The binder covered a largely hydrophobic stretch of β-strands on an Enterococcus NUDIX family hydrolase, along with adjoining helix residues and a rim of polar and charged side chains. All structures and binding effects described here came from computational prediction, and none was measured in the laboratory.

Target sequence: MQDIRTKIAGVSVDIRACGLLRNGDDYLVSTENDGTQTLHVGAIKVGETTEDAVVREFFEETALQVIPNRLLALIENHFCINNQPYQQLLFVYDVHLSDPTKRDPKSEDGCTSQWLPREQVTQLRPAILNELVHQPFSTSPK

Starting minibinder, 66 residues: ERSRIVPLPPGAENSSEAEIADVEATDDELRFEVYLDVDGERRRFAARLIAQPDGTLRFTFTEIPN

Computed backbone of the complex, before any changes:
């Protein structure tokens, strides 16, 4: 299964999916040593649904089983690493725990998967994700 | 560095699937199709990233009729 990563006219393109896992007012984030926060994210493979990518990646990174509820957003993000421009498409899913009583994540090397209250989720990358968490038009059921 | 939310069709808050297919790249364009499952209906979109003179890629995301 091949990841969707390529370079077009010198710009690196990647396509990823991530999950926003909430339990009450707490959010599961991956915190790096420098305090940078990310959602649990993985590259989408050709022929894989983005939901399946989120479920697979969440389990690989945290050993938690999640169920996707809905697609919250498609984000177009531009950034540079070492003068190499990147353009990223990010599918963001709202997800929930398959078993609410099993909520203790494992962490991968170099980061800490941890539950944080909403007011402490302030350093997400890409930064537009902080807006989704703090002004969520999708946090209330209709 | 800079981000935006891409508009999605109404009803995206339901359990949608998104599948990516037909990925094709040239020197100055990446194109692919995205299939979204919105309220049980499979809807098809053309996604394109097109090289611009300023060194960026312009993203378009347009629904394709069946």
């Amino acid at each position: 299964m091949q990841d969707i990563r390529t370079k077009i006219a010198g710009v690196s393109v990647d396509i990823r999916a991530c999950g926003l896992l909430r339990n009450g007012d707490d959010y599961l984030v991956s915190t790096e040593n420098d305090g940078t926060q990310t959602l649990h994210v993985g590259a989408i493979k050709v022929g894989e649904t983005t939901e399946d990518a989120v479920v697979r990646e969440f389990f690989e990174e945290t050993a938690l089983q999640v169920i996707p509820n809905r697609l919250l957003a498609l984000i177009e993000n531009h950034f540079c690493i070492n003068n190499q421009p990147y353009q990223q498409l990010l599918f963001v899913y709202d997800v929930h725990l398959s078993d609410p009583t099993k909520r203790d994540p494992k962490s991968e090397d170099g980061c800490t998967s941890q539950w944080l209250p909403r007011e402490q989720v302030t350093q997400l990358r890409p930064a537009i994700l902080n807006e989704l968490v703090h002004q969520p038009f999708s946090t209330s059921p209709k | 560095e800079r981000s935006r939310i891409v508009p999605l069709p109404p009803g995206a808050e339901n359990s949608s699937e998104a599948e990516i297919a037909d990925v094709e790249a040239t020197d100055d364009e990446l194109r692919f199709e995205v299939y979204l499952d919105v309220d049980g209906e499979r809807r098809r979109f053309a996604a394109r990233l097109i090289a611009q003179p300023d060194g960026t890629l312009r993203f378009t995301f347009t629904e394709i009729p069946n």

Initially, the binder's N-terminal segment formed backbone hydrogen bonds with target Leu74, Glu76 and His78, while its Ile20, Leu30, Phe32 and Phe59 lay against nonpolar side chains. Each mutant was compared with the parent sequence, meaning the best design at that point.

V6A with L30F made predicted binding weaker. Binder Ala6 kept the backbone hydrogen bond to target Leu74. In the third strand, Phe30 added target Ile4 and Ile15 to the leucine's contacts with Thr6, Ile8 and Val13, while binder Leu57 lost a hydrogen bond to target Gln87. The wider packing brought no net benefit, though neither mutation could be blamed individually.

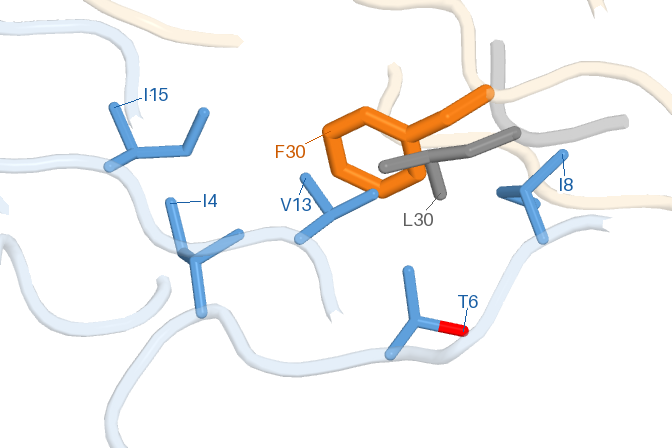
L30F beside target Ile4, Thr6, Ile8, Val13 and Ile15, with the old side chain gray, the new one orange and target residues blue. Dashes in these pictures mark polar contacts in a single prediction; the text goes by what most predictions agree on, which may be fewer bonds.

Judged against the parent sequence, the N14Y/S15A mutant's modelled hold was neither firmer nor looser. Both original loop residues had only grazed the target around Arg70. Binder Ala15 gained packing and a backbone hydrogen bond with target Leu71, whereas Tyr14 found no stable partner, so the two effects may have offset each other.

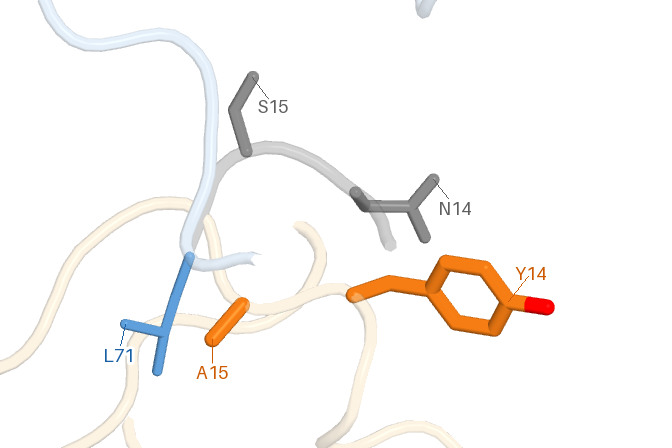
S15A and N14Y near target Leu71, with the old binder superimposed on the new pose.

With D28L and F61V, the binder was predicted to bind far less avidly. Its loop position 28 stayed at the fringe of the interface, but in the fifth strand Val61 could not reach target Leu74 as Phe61 had. Contacts from binder Leu30 to target Val13 and from binder Val34 to target Phe91 also disappeared. Loss of the aromatic ring seemed the likelier cause.

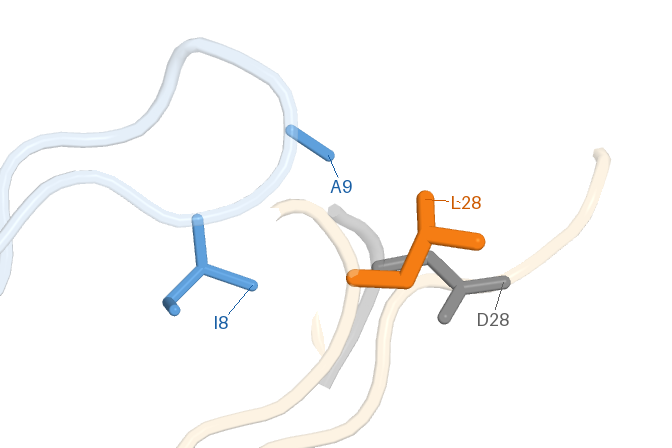
D28L beside target Ile8 and Ala9.

Modelled in complex with the target, the S15P/S16K mutant appeared to be a stronger binder, and it became the parent sequence. Binder Pro15 rested on target Leu71 and formed a backbone hydrogen bond with it, both of which the serine had lacked. Lys16, in the second strand, only brushed target Glu51 and nearby residues. Proline may have steadied the loop, and lysine may have complemented the glutamate's charge.

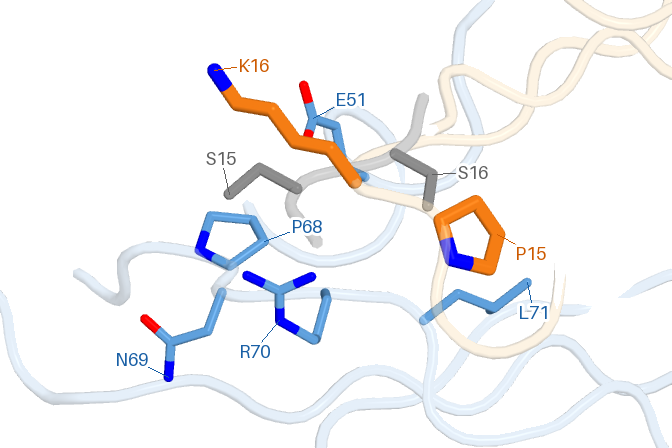
S15P and S16K with target Glu51, Pro68, Asn69, Arg70 and Leu71.

P15S with K16A weakened computed binding. Binder Ser15 retained the backbone bond to target Leu71 but lost the packing against it, and Ala16 removed the positive charge near target Glu51. The hydrogen bond alone therefore seemed insufficient to explain the preceding gain.

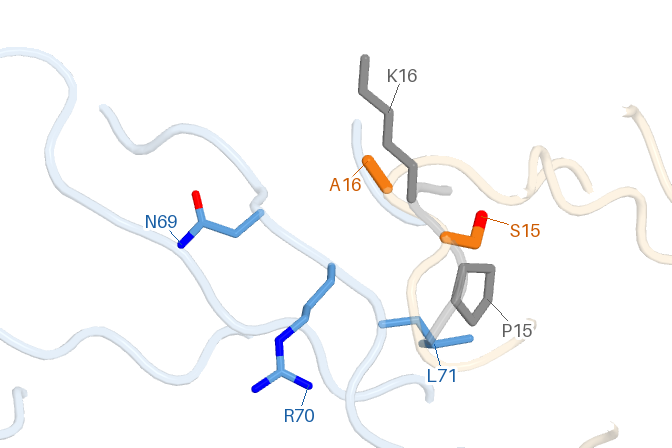
P15S and K16A with target Asn69, Arg70 and Leu71.

Relative to the parent sequence, the R2V/K16M mutant had a looser predicted hold. In the binder's first strand, Val2 preserved backbone pairing with target His78 but no longer lay against it as arginine had. Met16 remained peripheral and lost the lysine's glancing contact with target Glu51. Each mutation removed a positive charge, and either could have been responsible.

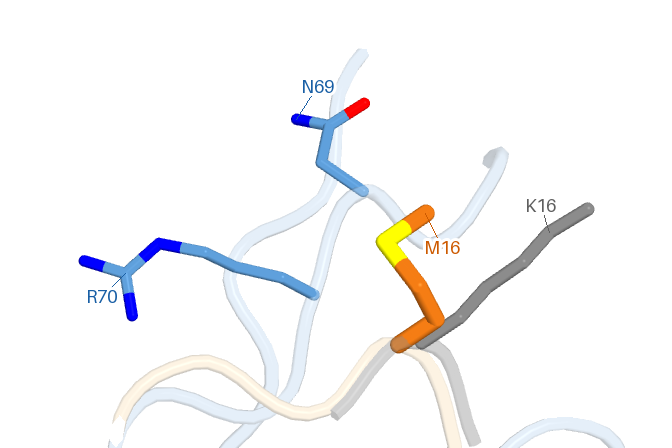
K16M beside target Asn69 and Arg70.

With N14F and E19L, the binder was expected to bind much less avidly. In the parent sequence, Asn14 now hydrogen-bonded to target Arg70 and the Leu71 backbone, whereas Phe14 kept only packing against Arg70. Binder Leu19 gained contact with target Thr49. The lost bonds offered a plausible explanation, since tyrosine had been tolerated at position 14 before they formed, but removal of Glu19 may also have mattered.

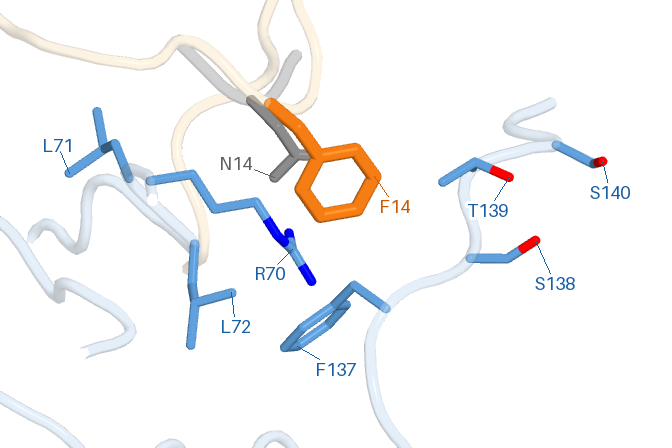
N14F with target Arg70, Leu71, Leu72 and Phe137 through Ser140.

The P15V mutant seemed no different as a binder in the modelled complex, and proline was retained. Val15 reproduced both the backbone bond and the packing with target Leu71. This suggested that a compact nonpolar side chain could serve here without the proline ring.

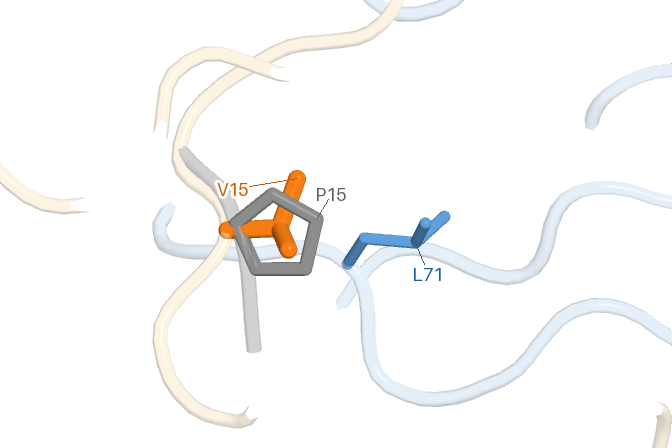
P15V beside target Leu71.

E17S strengthened predicted binding and was carried forward. Glu17, in the binder's second strand, had pressed against target Glu51, bringing two negative charges together. Serine kept the contact without the charge. Because no other contact changed, relief of electrostatic repulsion was the simplest interpretation.

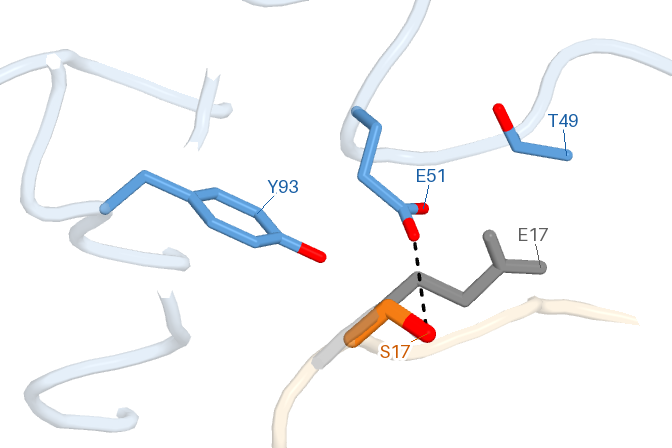
E17S with target Thr49, Glu51 and Tyr93.

The V23I mutant's computed hold matched that of the parent sequence, which was kept. The longer loop side chain reached target Ile4, where valine had made no lasting contact, but binder Ile20 lost its packing against target Ile44. One hydrophobic contact had apparently been traded for another.

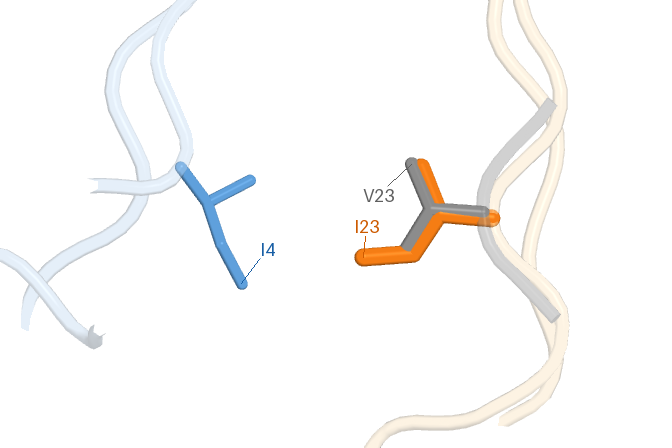
V23I beside target Ile4.

With P15G and L57Y, the binder was predicted to engage the target less avidly. Its Gly15 kept the backbone bond to target Leu71 but had no side chain to rest there. Binder Tyr57 maintained the leucine's contacts with target Ile8, Val11 and Gln87, exchanging a hydrogen bond to Gln87 for one to the Ile8 backbone. The loss at position 15 echoed the serine mutant, although the tyrosine and several shifts elsewhere prevented firm attribution.

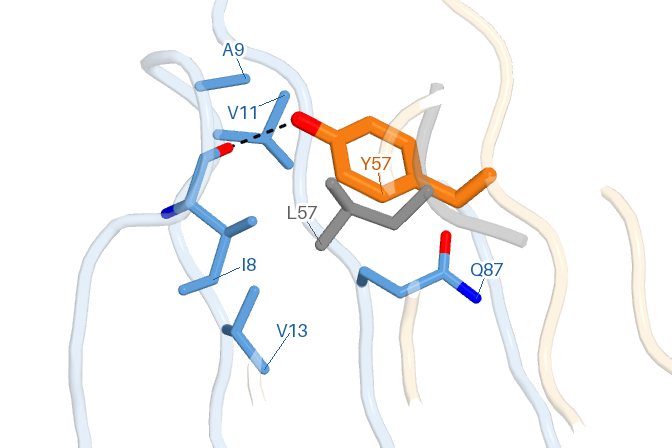
L57Y with target Ile8, Ala9, Val11, Val13 and Gln87.

Modelled on the target, the D28L/G55L mutant appeared to bind about as well as the parent sequence and was not adopted. Both binder loop positions remained marginal, 28 near target Ile8 and Ala9 and 55 near target Val11. The tolerance of D28L here pointed further to F61V as the source of the earlier large loss.

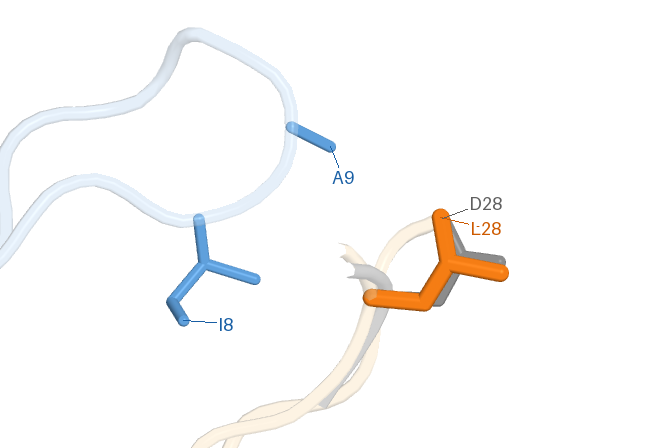
D28L with target Ile8 and Ala9.

R4H with I5V left predicted binding essentially unchanged, and neither was kept. In the binder's first strand, His4 replaced the arginine's salt bridge to target Glu76 with a hydrogen bond and packing, while the backbone pairing persisted. The shorter Val5 largely withdrew from target Ile128. These two positions may have depended more on strand pairing than on their particular side chains.

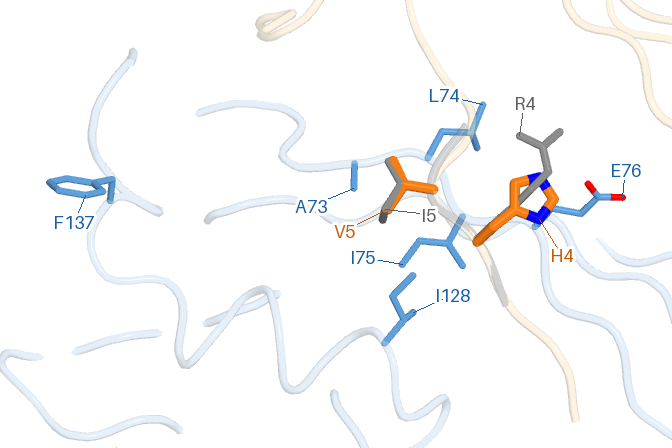
R4H and I5V with target Ala73, Leu74, Ile75, Glu76, Ile128 and Phe137.

Compared with the parent sequence, the A18P mutant's modelled hold was far looser. Binder Ala18 had touched target Phe91 and hydrogen-bonded through its backbone to target Thr50 and Tyr93. Proline kept the bonds to Thr50 and packed against Thr50, Glu51 and Tyr93, but lost the Tyr93 bond and the Phe91 contact. Its ring and lack of an amide hydrogen probably suited this close backbone approach poorly.

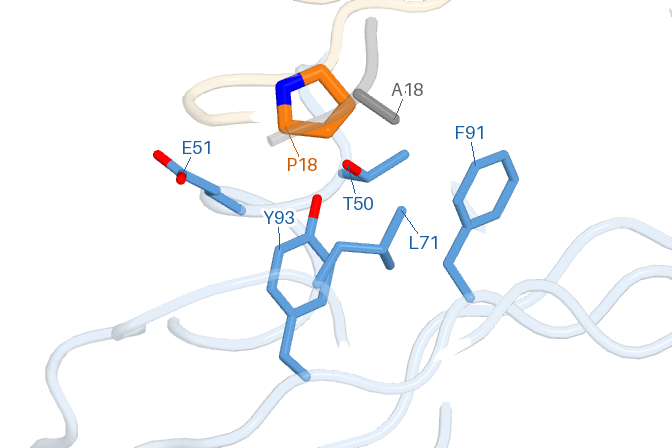
A18P with target Thr50, Glu51, Leu71, Phe91 and Tyr93.

With V6L, the binder was expected to bind much as before, so valine stayed. Leu6 made the same backbone hydrogen bond and packing with target Leu74, and its extra carbon found no new partner. Binder Ile20 lost contact with target Ile4 and Ile44 at no evident cost.

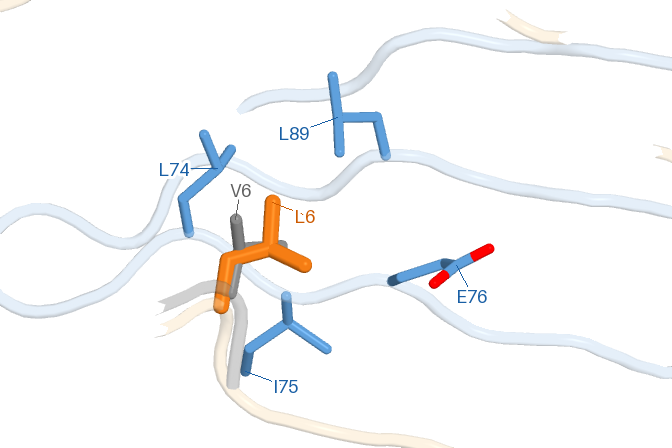
V6L with target Leu74, Ile75, Glu76 and Leu89.

The A46L/L57G mutant appeared to be a stronger binder in the computed complex, and both mutations were retained. Position 46, in the binder's fourth strand, had no consistent target contact before or after. Gly57 gave up the leucine's packing on target Ile8, Val11 and Gln87 and its hydrogen bond to Gln87. Elsewhere, binder Lys16 gained a bond to the target Asn69 backbone, and binder Leu30 and Val34 reached target Ile15 and Phe91, respectively, while backbone pairings with target Ala9 and Thr50 were lost. The local contacts did not explain the gain, which may have reflected a resettling of the binder caused by either mutation.

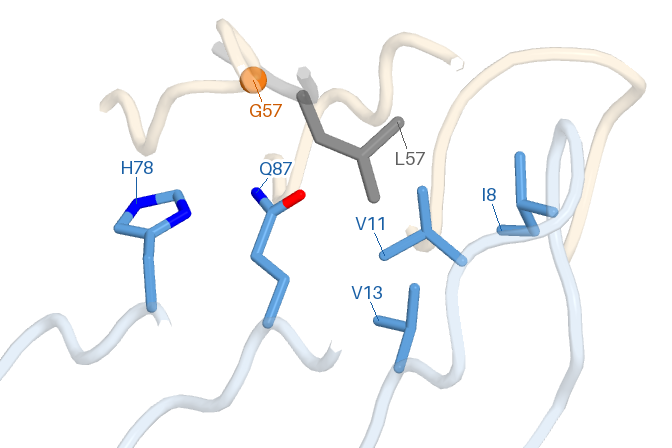
L57G with target Ile8, Val11, Val13, His78 and Gln87.

This mutant was the best design overall. It carried S15P, S16K, E17S, A46L and L57G, had a confidently modelled interface, and was predicted to bind far better than the starting design.

Final sequence: ERSRIVPLPPGAENPKSAEIADVEATDDELRFEVYLDVDGERRRFLARLIAQPDGTGRFTFTEIPN

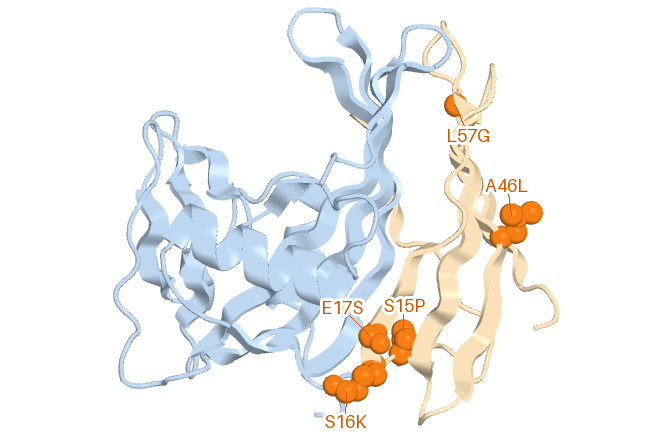
The final complex, with the target pale blue, the binder pale orange and side chains that differ from the start as orange spheres.

Overall, the predictions favored a binder that paired its backbone with the target's strands and covered the nonpolar surface beside them. Binder positions 2, 4 and 6 bonded to target His78, Glu76 and Leu74, with arginine or histidine accepted at 4 and valine or leucine at 6. Hydrophobic binder residues Ile20, Leu30, Phe32, Val34, Leu49 and Phe59 covered target Val13, Ile15, Ile44, Leu89 and Phe91, and a large side chain such as Phe61 seemed necessary to reach target Leu74.

Near target Leu71 and Glu51, the models preferred a binder with proline or valine at 15, lysine at 16, an uncharged serine at 17 and alanine at 18. They disfavored a negative charge at 17 and, strongly, proline at 18. Paired mutations suggested, less certainly, avoiding serine or glycine at 15, a small side chain at 61, and replacement of Asn14 once its hydrogen bonds had formed. Added hydrophobic bulk at loop positions 23, 28 and 55 brought no predicted benefit.